# Redesigning a minibinder for a lipoyl-binding domain-containing protein

The target was a lipoyl-binding domain-containing protein from unclassified Acidobacteriota, and the sequence used may be only part of the full protein.

Target sequence: MIHLRCGEERFEVHLREGAGGVEVAVRGQVFRFSVAEAGAGAFAVTNGRRGDTLHLVREGNAVHLFWRGAAYALTEERESSRAAHRHDPGTLEAPMPGRVVAVRVVPGQRVSKGEDMLVVEAMKMENALRAPRAGIVRAIHVAAGDMVAPGRPLVEIEAGAGPQ

Starting binder, 81 residues: MEKFKFKGLAMVKDKNGNEPLKLRTSYFDGDKIYIEDDDGKLLELEYVDKEKNLIGQYVARYRYKDKSNKNYEVFMILNYL

The site spanned two regions of the target. One was built largely from strands and included H55 to E59 and H64 to A73. The other mixed loops and strands around P95 to R99, A122 to R130 and M147 to P150.

All structures and binding effects described here were inferred by computation, not observed in experiments. Each variant was compared with its parent, the best design up to that point.

## 1. K50M

The predicted affinity of K50M was about the same as that of the starting design, which remained the parent. The binder's strand residue K50 had hydrogen-bonded to target N127, whereas methionine lay against target M125. A polar contact was thus traded for a nonpolar one, apparently at even value.

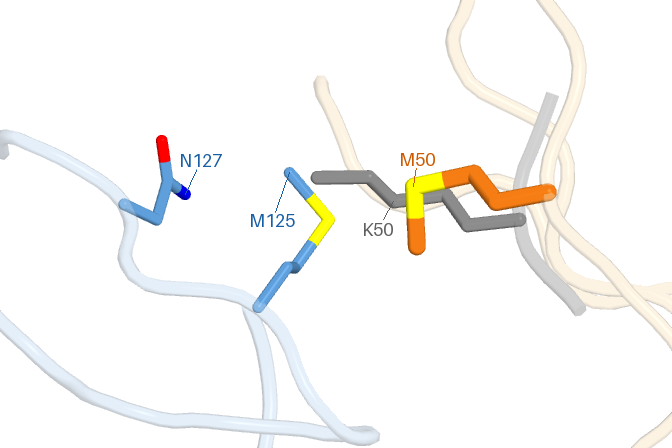
Close-up of K50M near target M125 and N127, with the old side chain gray, the new one orange and target residues blue. In every panel, a dashed line is a polar contact in that particular model; only those that persist from model to model count as bonds in the text.

## 2. K7N

The K7N variant was modelled to associate as readily as the parent and was not kept. Lysine, in the binder's first strand, had only grazed target P150, and asparagine found no stable partner. This position probably contributed little with either side chain.

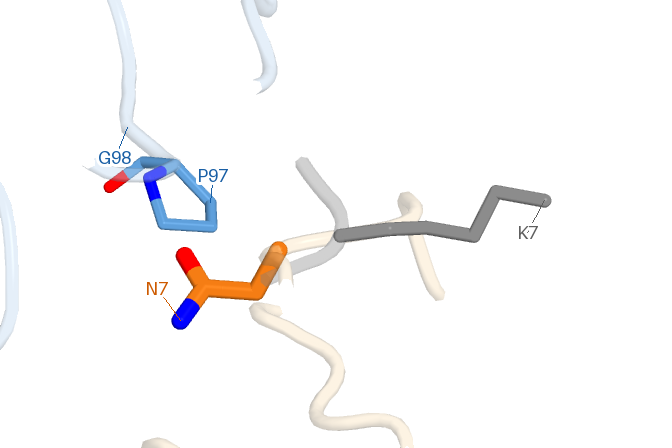
Close-up of K7N with target P97 and G98, the parent superimposed on the variant's pose.

## 3. Y62F

Y62F greatly improved predicted binding and became the parent. The binder's strand tyrosine had made only marginal contact with target M96 and P97, while phenylalanine settled against target M123. Removing the hydroxyl may have let the ring sit beside the methionine without burying a polar group.

Binder F28 also exchanged target V148 and A149 for G98 and A122, and binder L23 reached target E59. F28 had lost the same partners in both neutral variants, so that loss alone was unlikely to explain the gain.

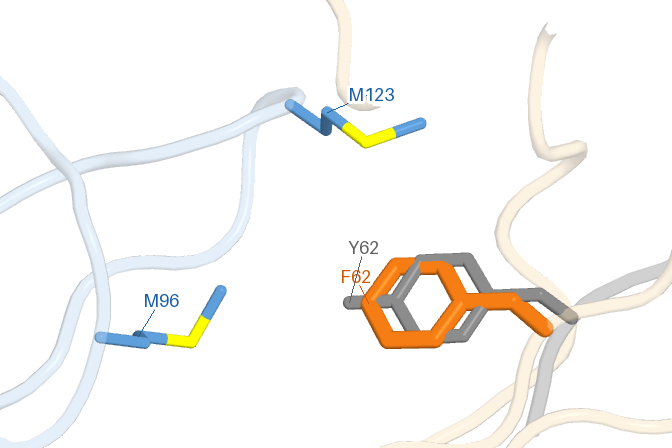
Close-up of Y62F with target M96 and M123, the parent superimposed on the variant's pose.

## 4. I33L

Applied to this parent, I33L was predicted to be beneficial and was carried forward. The binder's strand isoleucine had rested against target M123, and leucine kept that contact while adding A122. The two residues are equal in size, but leucine branches farther from the backbone, which plausibly fitted this nonpolar patch better.

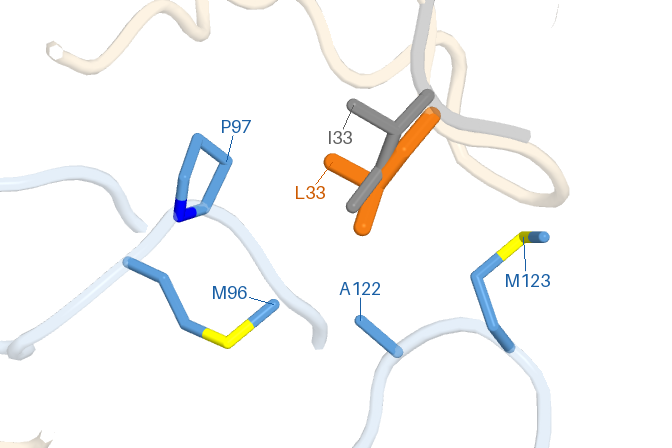
Close-up of I33L with target M96, P97, A122 and M123.

## 5. Y47M

Y47M brought a large decline in predicted affinity and was discarded. The binder's strand tyrosine had lain against target M125, and methionine touched both M125 and M123. However, the pose shifted, separating binder F28 from target A122, binder F6 from target M147 and binder K50 from target M125. The rigid ring may have held an arrangement that a flexible chain could not, despite its extra local contact.

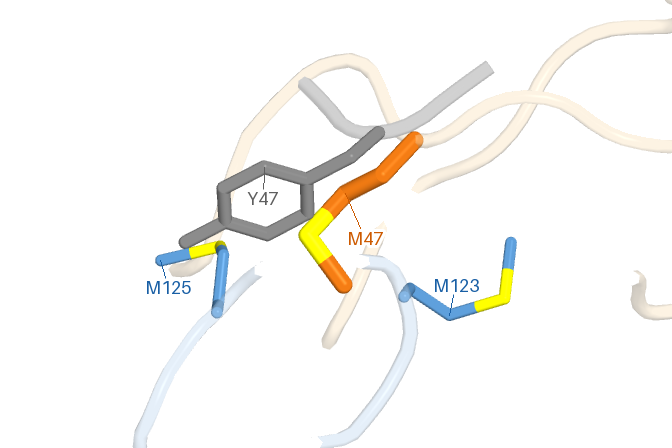
Close-up of Y47M with target M123 and M125.

## 6. F75L

The F75L variant was expected to bind far less readily than the parent and was rejected. At this binder strand position, leucine met the same target residues as phenylalanine, F66 and A71. The losses came elsewhere, as binder L21 left target L56 and L65 and binder K13 left target H55. The larger, flat ring probably supported the packing around target F66 in a way that leucine did not.

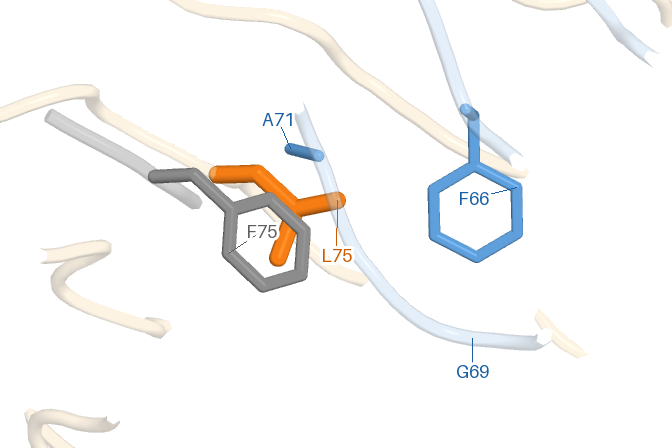
Close-up of F75L with target F66, G69 and A71.

## 7. Q57L

Q57L impaired computed binding, so the parent stood. The binder's strand glutamine had touched target C6 and hydrogen-bonded to the backbone of target A73. Leucine, which cannot form that bond, merely brushed target G7. Binder L54 gained contacts with target W67 and Y72, but these apparently did not compensate. An exposed stretch of target backbone seemed to call for a polar partner.

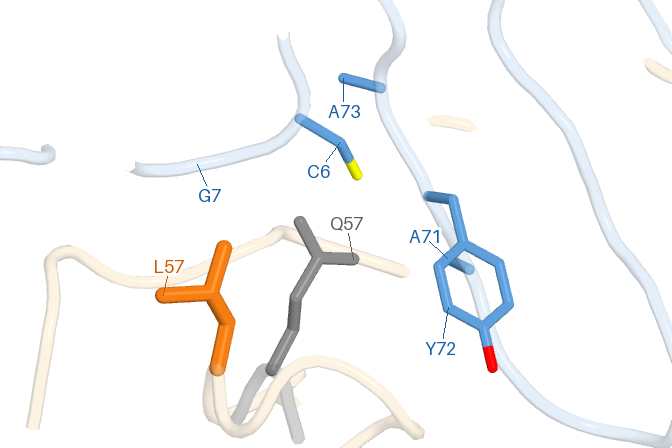
Close-up of Q57L with target C6, G7, A71, Y72 and A73.

## 8. F28A, E46K and F75Y

Together, F28A, E46K and F75Y were predicted to be strongly detrimental, and none was kept. All lay in binder strands. F28 had covered target P97, G98, A122 and M147, whereas alanine scarcely reached P97. Position 46 stayed at the fringe of target M123 with either charge, and Y75 retained target F66 and A71. Removal of the F28 ring was the most visible loss, although its share of the decline was not isolated.

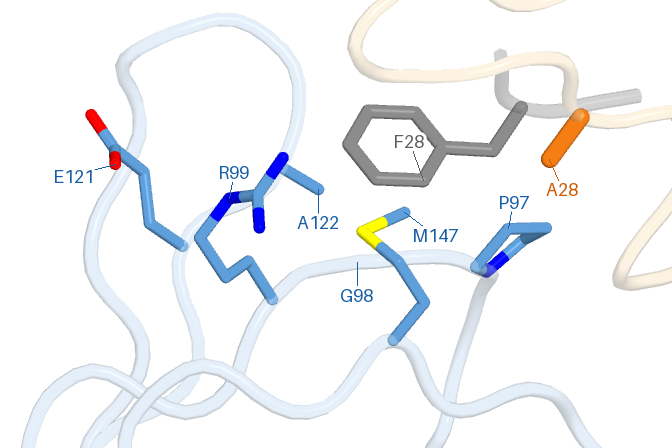
Close-up of F28A with target P97, G98, R99, E121, A122 and M147.

## 9. L9K, I55A and I77V

Predicted affinity improved with L9K, I55A and I77V, and this variant became the parent. In the binder's first strand, leucine had hardly touched target E59, while lysine lay along it and formed a salt bridge. The other mutations trimmed side chains: loop residue A55 kept target Y72 but gave up C6, and strand residue V77 kept target Y72 and A73 but gave up A71.

Binder Y80 also gained contact with target L92 and P132 and a backbone-to-backbone hydrogen bond with target R130. The salt bridge was a plausible source of the gain, but the mutations arrived together.

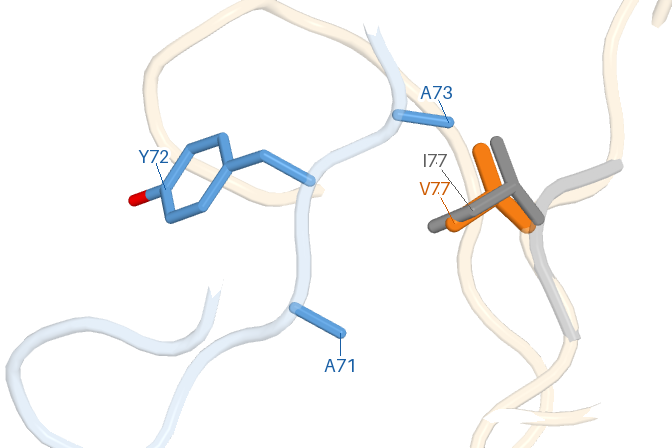
Close-up of I77V with target A71, Y72 and A73.

## 10. L21M

The L21M variant was modelled to associate much less readily than the parent and was dropped. From a binder loop, leucine had nestled among target H55, L56, V57, L65 and F66. Methionine retained only H55 and F66. Both side chains are hydrophobic, so shape was the likely cause, with the forked leucine filling this spot better than an unbranched chain.

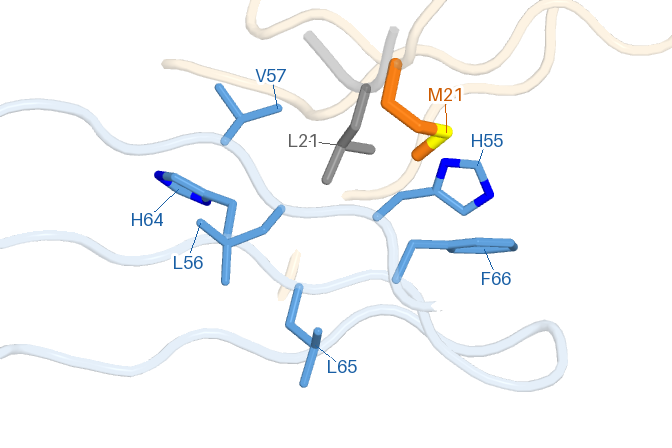
Close-up of L21M with target H55, L56, V57, H64, L65 and F66.

## 11. V77I

V77I made little difference to predicted binding, and the parent kept valine. Restoring the binder's original isoleucine recovered target A71 alongside Y72 and A73, while binder Y80 lost target P132. This reversal suggested that the gain in variant 9 owed more to L9K, I55A or both than to I77V.

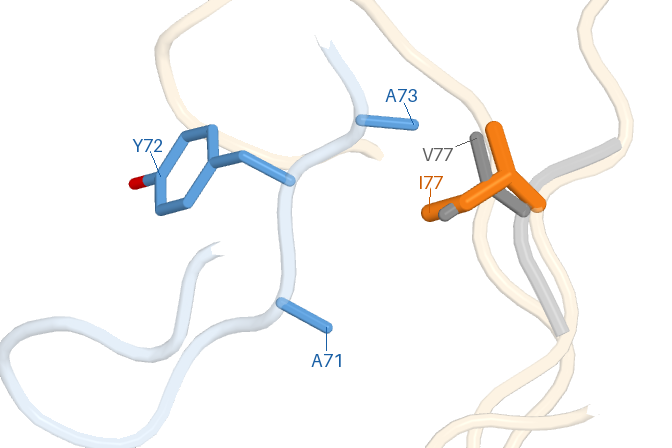
Close-up of V77I with target A71, Y72 and A73.

## 12. K9E, F28M and L33H

The combination of K9E, F28M and L33H was computed to be highly detrimental and was rejected. Binder E9 hydrogen-bonded to target H64, but it replaced the salt bridge to target E59 with neighbouring negative charges. Binder M28 and H33 made no lasting contact, abandoning the target surface around P97 and A122 that F28 and L33 had shared, and the pose shifted. Charge repulsion and lost nonpolar packing could both have contributed.

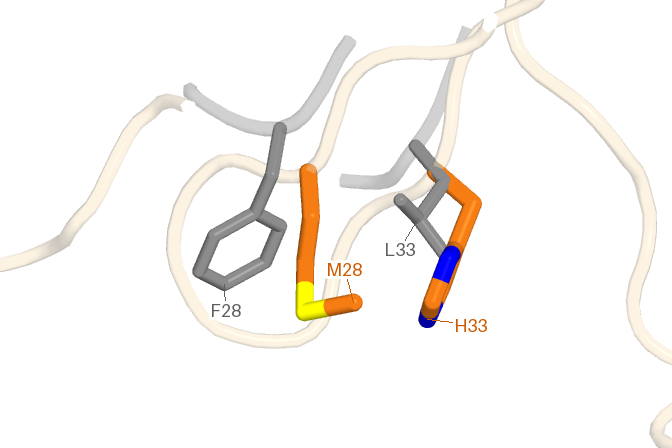
Close-up of F28M and L33H, the parent superimposed on the variant's pose, with no target residues drawn.

## 13. K13E, K50Q and A55E

Predicted affinity fell steeply with K13E, K50Q and A55E, leaving the parent in place. The binder's strand residue K13 had lain across target H55 and F66, while the shorter glutamate only skimmed F66. Binder Q50 kept target M125 but lost the lysine's hydrogen bonds to N127 and the E126 backbone. Binder E55 added target C6 to Y72, placing a charge beside largely nonpolar residues, and the pose moved. Since K50M had been tolerated in the starting design, the lost hydrogen bonds were not necessarily the cause.

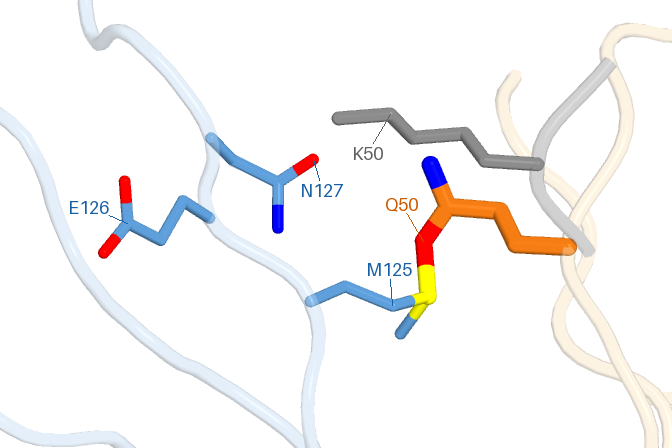
Close-up of K50Q with target M125, E126 and N127.

## 14. L21F, F62D and F75A

The variant carrying L21F, F62D and F75A was expected to bind far less readily and was discarded. It could not be placed reliably on the target, so its contacts were unknown. The mutations enlarged the binder leucine beside target V57 and L65, put a charge where a ring had met target M123, and removed the ring facing target F66 and A71. Any of these could have disturbed the interface.

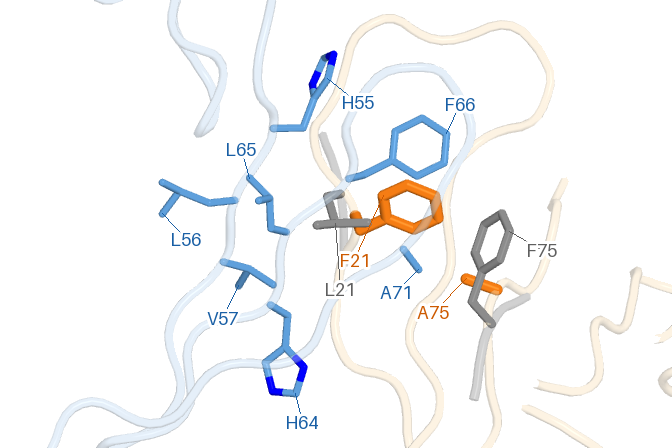
Close-up of L21F and F75A with target H55, L56, V57, H64, L65, F66 and A71, the variant superimposed on the parent's pose.

## 15. F28L, F75H and L81A

F28L, F75H and L81A sharply impaired modelled binding and were not retained. Binder L28 held target P97 but no longer reached G98, A122 or M147. Binder H75 still met target F66 and A71, though with a more polar ring. At the binder's C-terminus, leucine had touched target N127 and L129, whereas alanine only brushed target E8, L92 and R130. Each mutation reduced hydrophobic bulk, and their effects could not be separated.

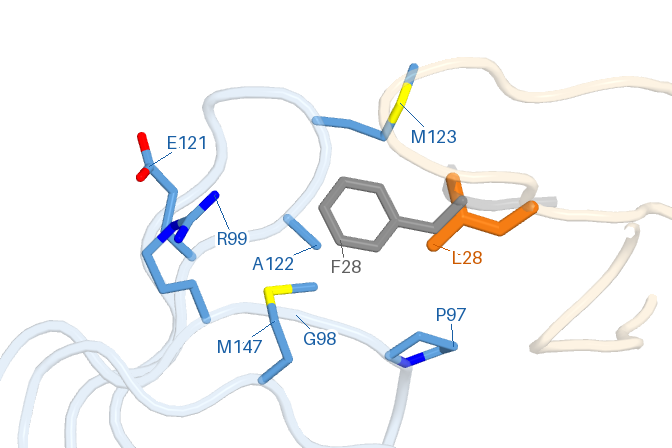
Close-up of F28L with target P97, G98, R99, E121, A122, M123 and M147.

## 16. L33I, A55I and M76Q

In combination, L33I, A55I and M76Q were predicted to be very unfavourable, so the parent was unchanged. Binder L33 had contacted target P97, A122 and M123, while isoleucine only grazed M123. Binder I55 regained target C6, and the binder's strand position 76 lost its hold on target M96 on becoming polar. The pose shifted, and a new salt bridge from binder D31 to target K124 did not rescue it. The result agreed with the preference for leucine in variant 4, without isolating it.

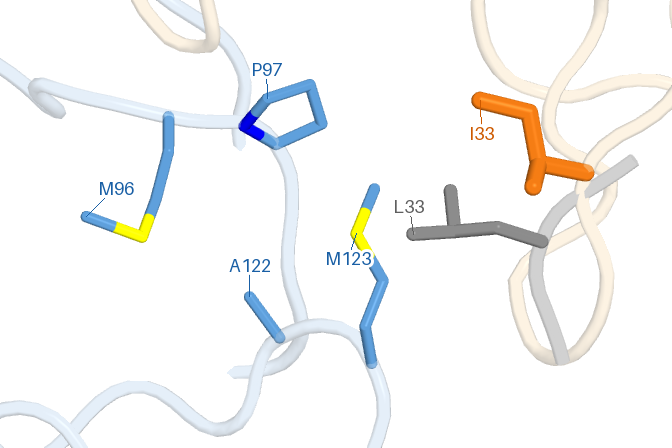
Close-up of L33I with target M96, P97, A122 and M123.

## 17. L23V

L23V lowered predicted affinity and was not kept. At this binder strand position, valine touched the same target residues as leucine, V57, E59 and H64, so the local contacts did not explain the decline. Elsewhere, binder L21 lost target L65, and binder Y80 lost target P132 and its backbone bond to R130. The shorter side chain may have seated the binder slightly differently.

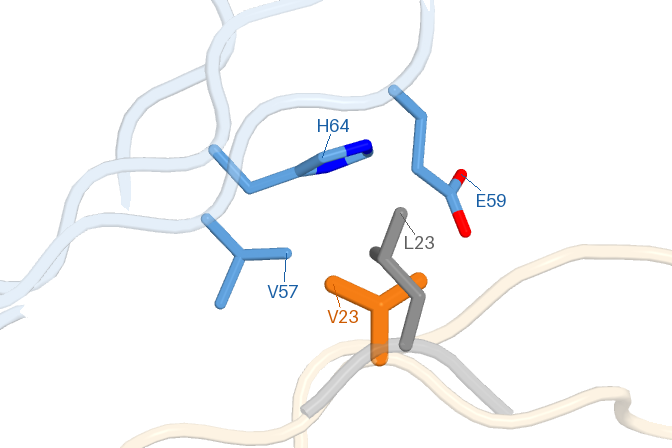
Close-up of L23V with target V57, E59 and H64.

## The resulting design

Variant 9 was the best overall, carrying L9K, I33L, I55A, Y62F and I77V. It was predicted to bind far better than the starting design, with a confidently modelled interface.

Final sequence: MEKFKFKGKAMVKDKNGNEPLKLRTSYFDGDKLYIEDDDGKLLELEYVDKEKNLAGQYVARFRYKDKSNKNYEVFMVLNYL

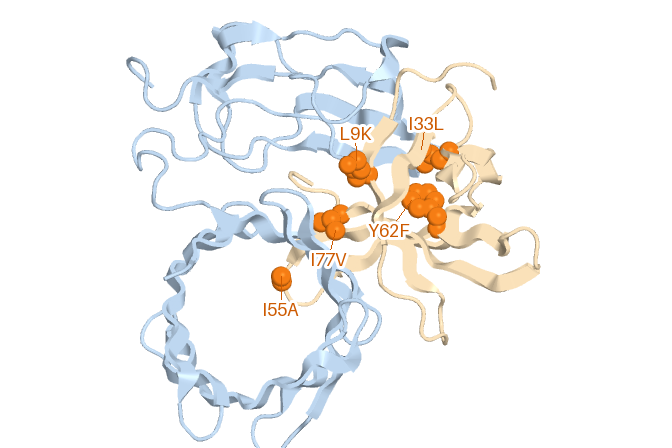
The whole final complex, with the target pale blue, the binder pale orange and side chains that differ from the start shown as orange spheres.

## What the target wants

The predictions favoured closely fitted nonpolar side chains in both regions of the site. Around target H55 to A71, that meant leucine at binder positions 21 and 23 and phenylalanine at 75. Around target P97 and A122 to M125, it meant leucine at binder position 33, phenylalanine at 62 and tyrosine at 47. Binder F28 also appeared important, although it was only replaced alongside other mutations.

Among polar contacts, the predictions favoured glutamine at binder position 57, facing the target A73 backbone. Lysine at binder position 9, opposite target E59, and alanine at 55 were supported only as part of a combination. There was more latitude at binder positions 7 (lysine or asparagine), 50 (lysine or methionine) and 77 (valine or isoleucine).

The changes to avoid, according to the predictions, were replacing the binder's rings at 47 and 75 with aliphatic chains, reshaping its leucines at 21 and 23, and making position 57 nonpolar. An acid facing target E59 also looked risky. Hydrophobicity alone was not enough, since even conservative swaps that kept their immediate partners could weaken predicted binding.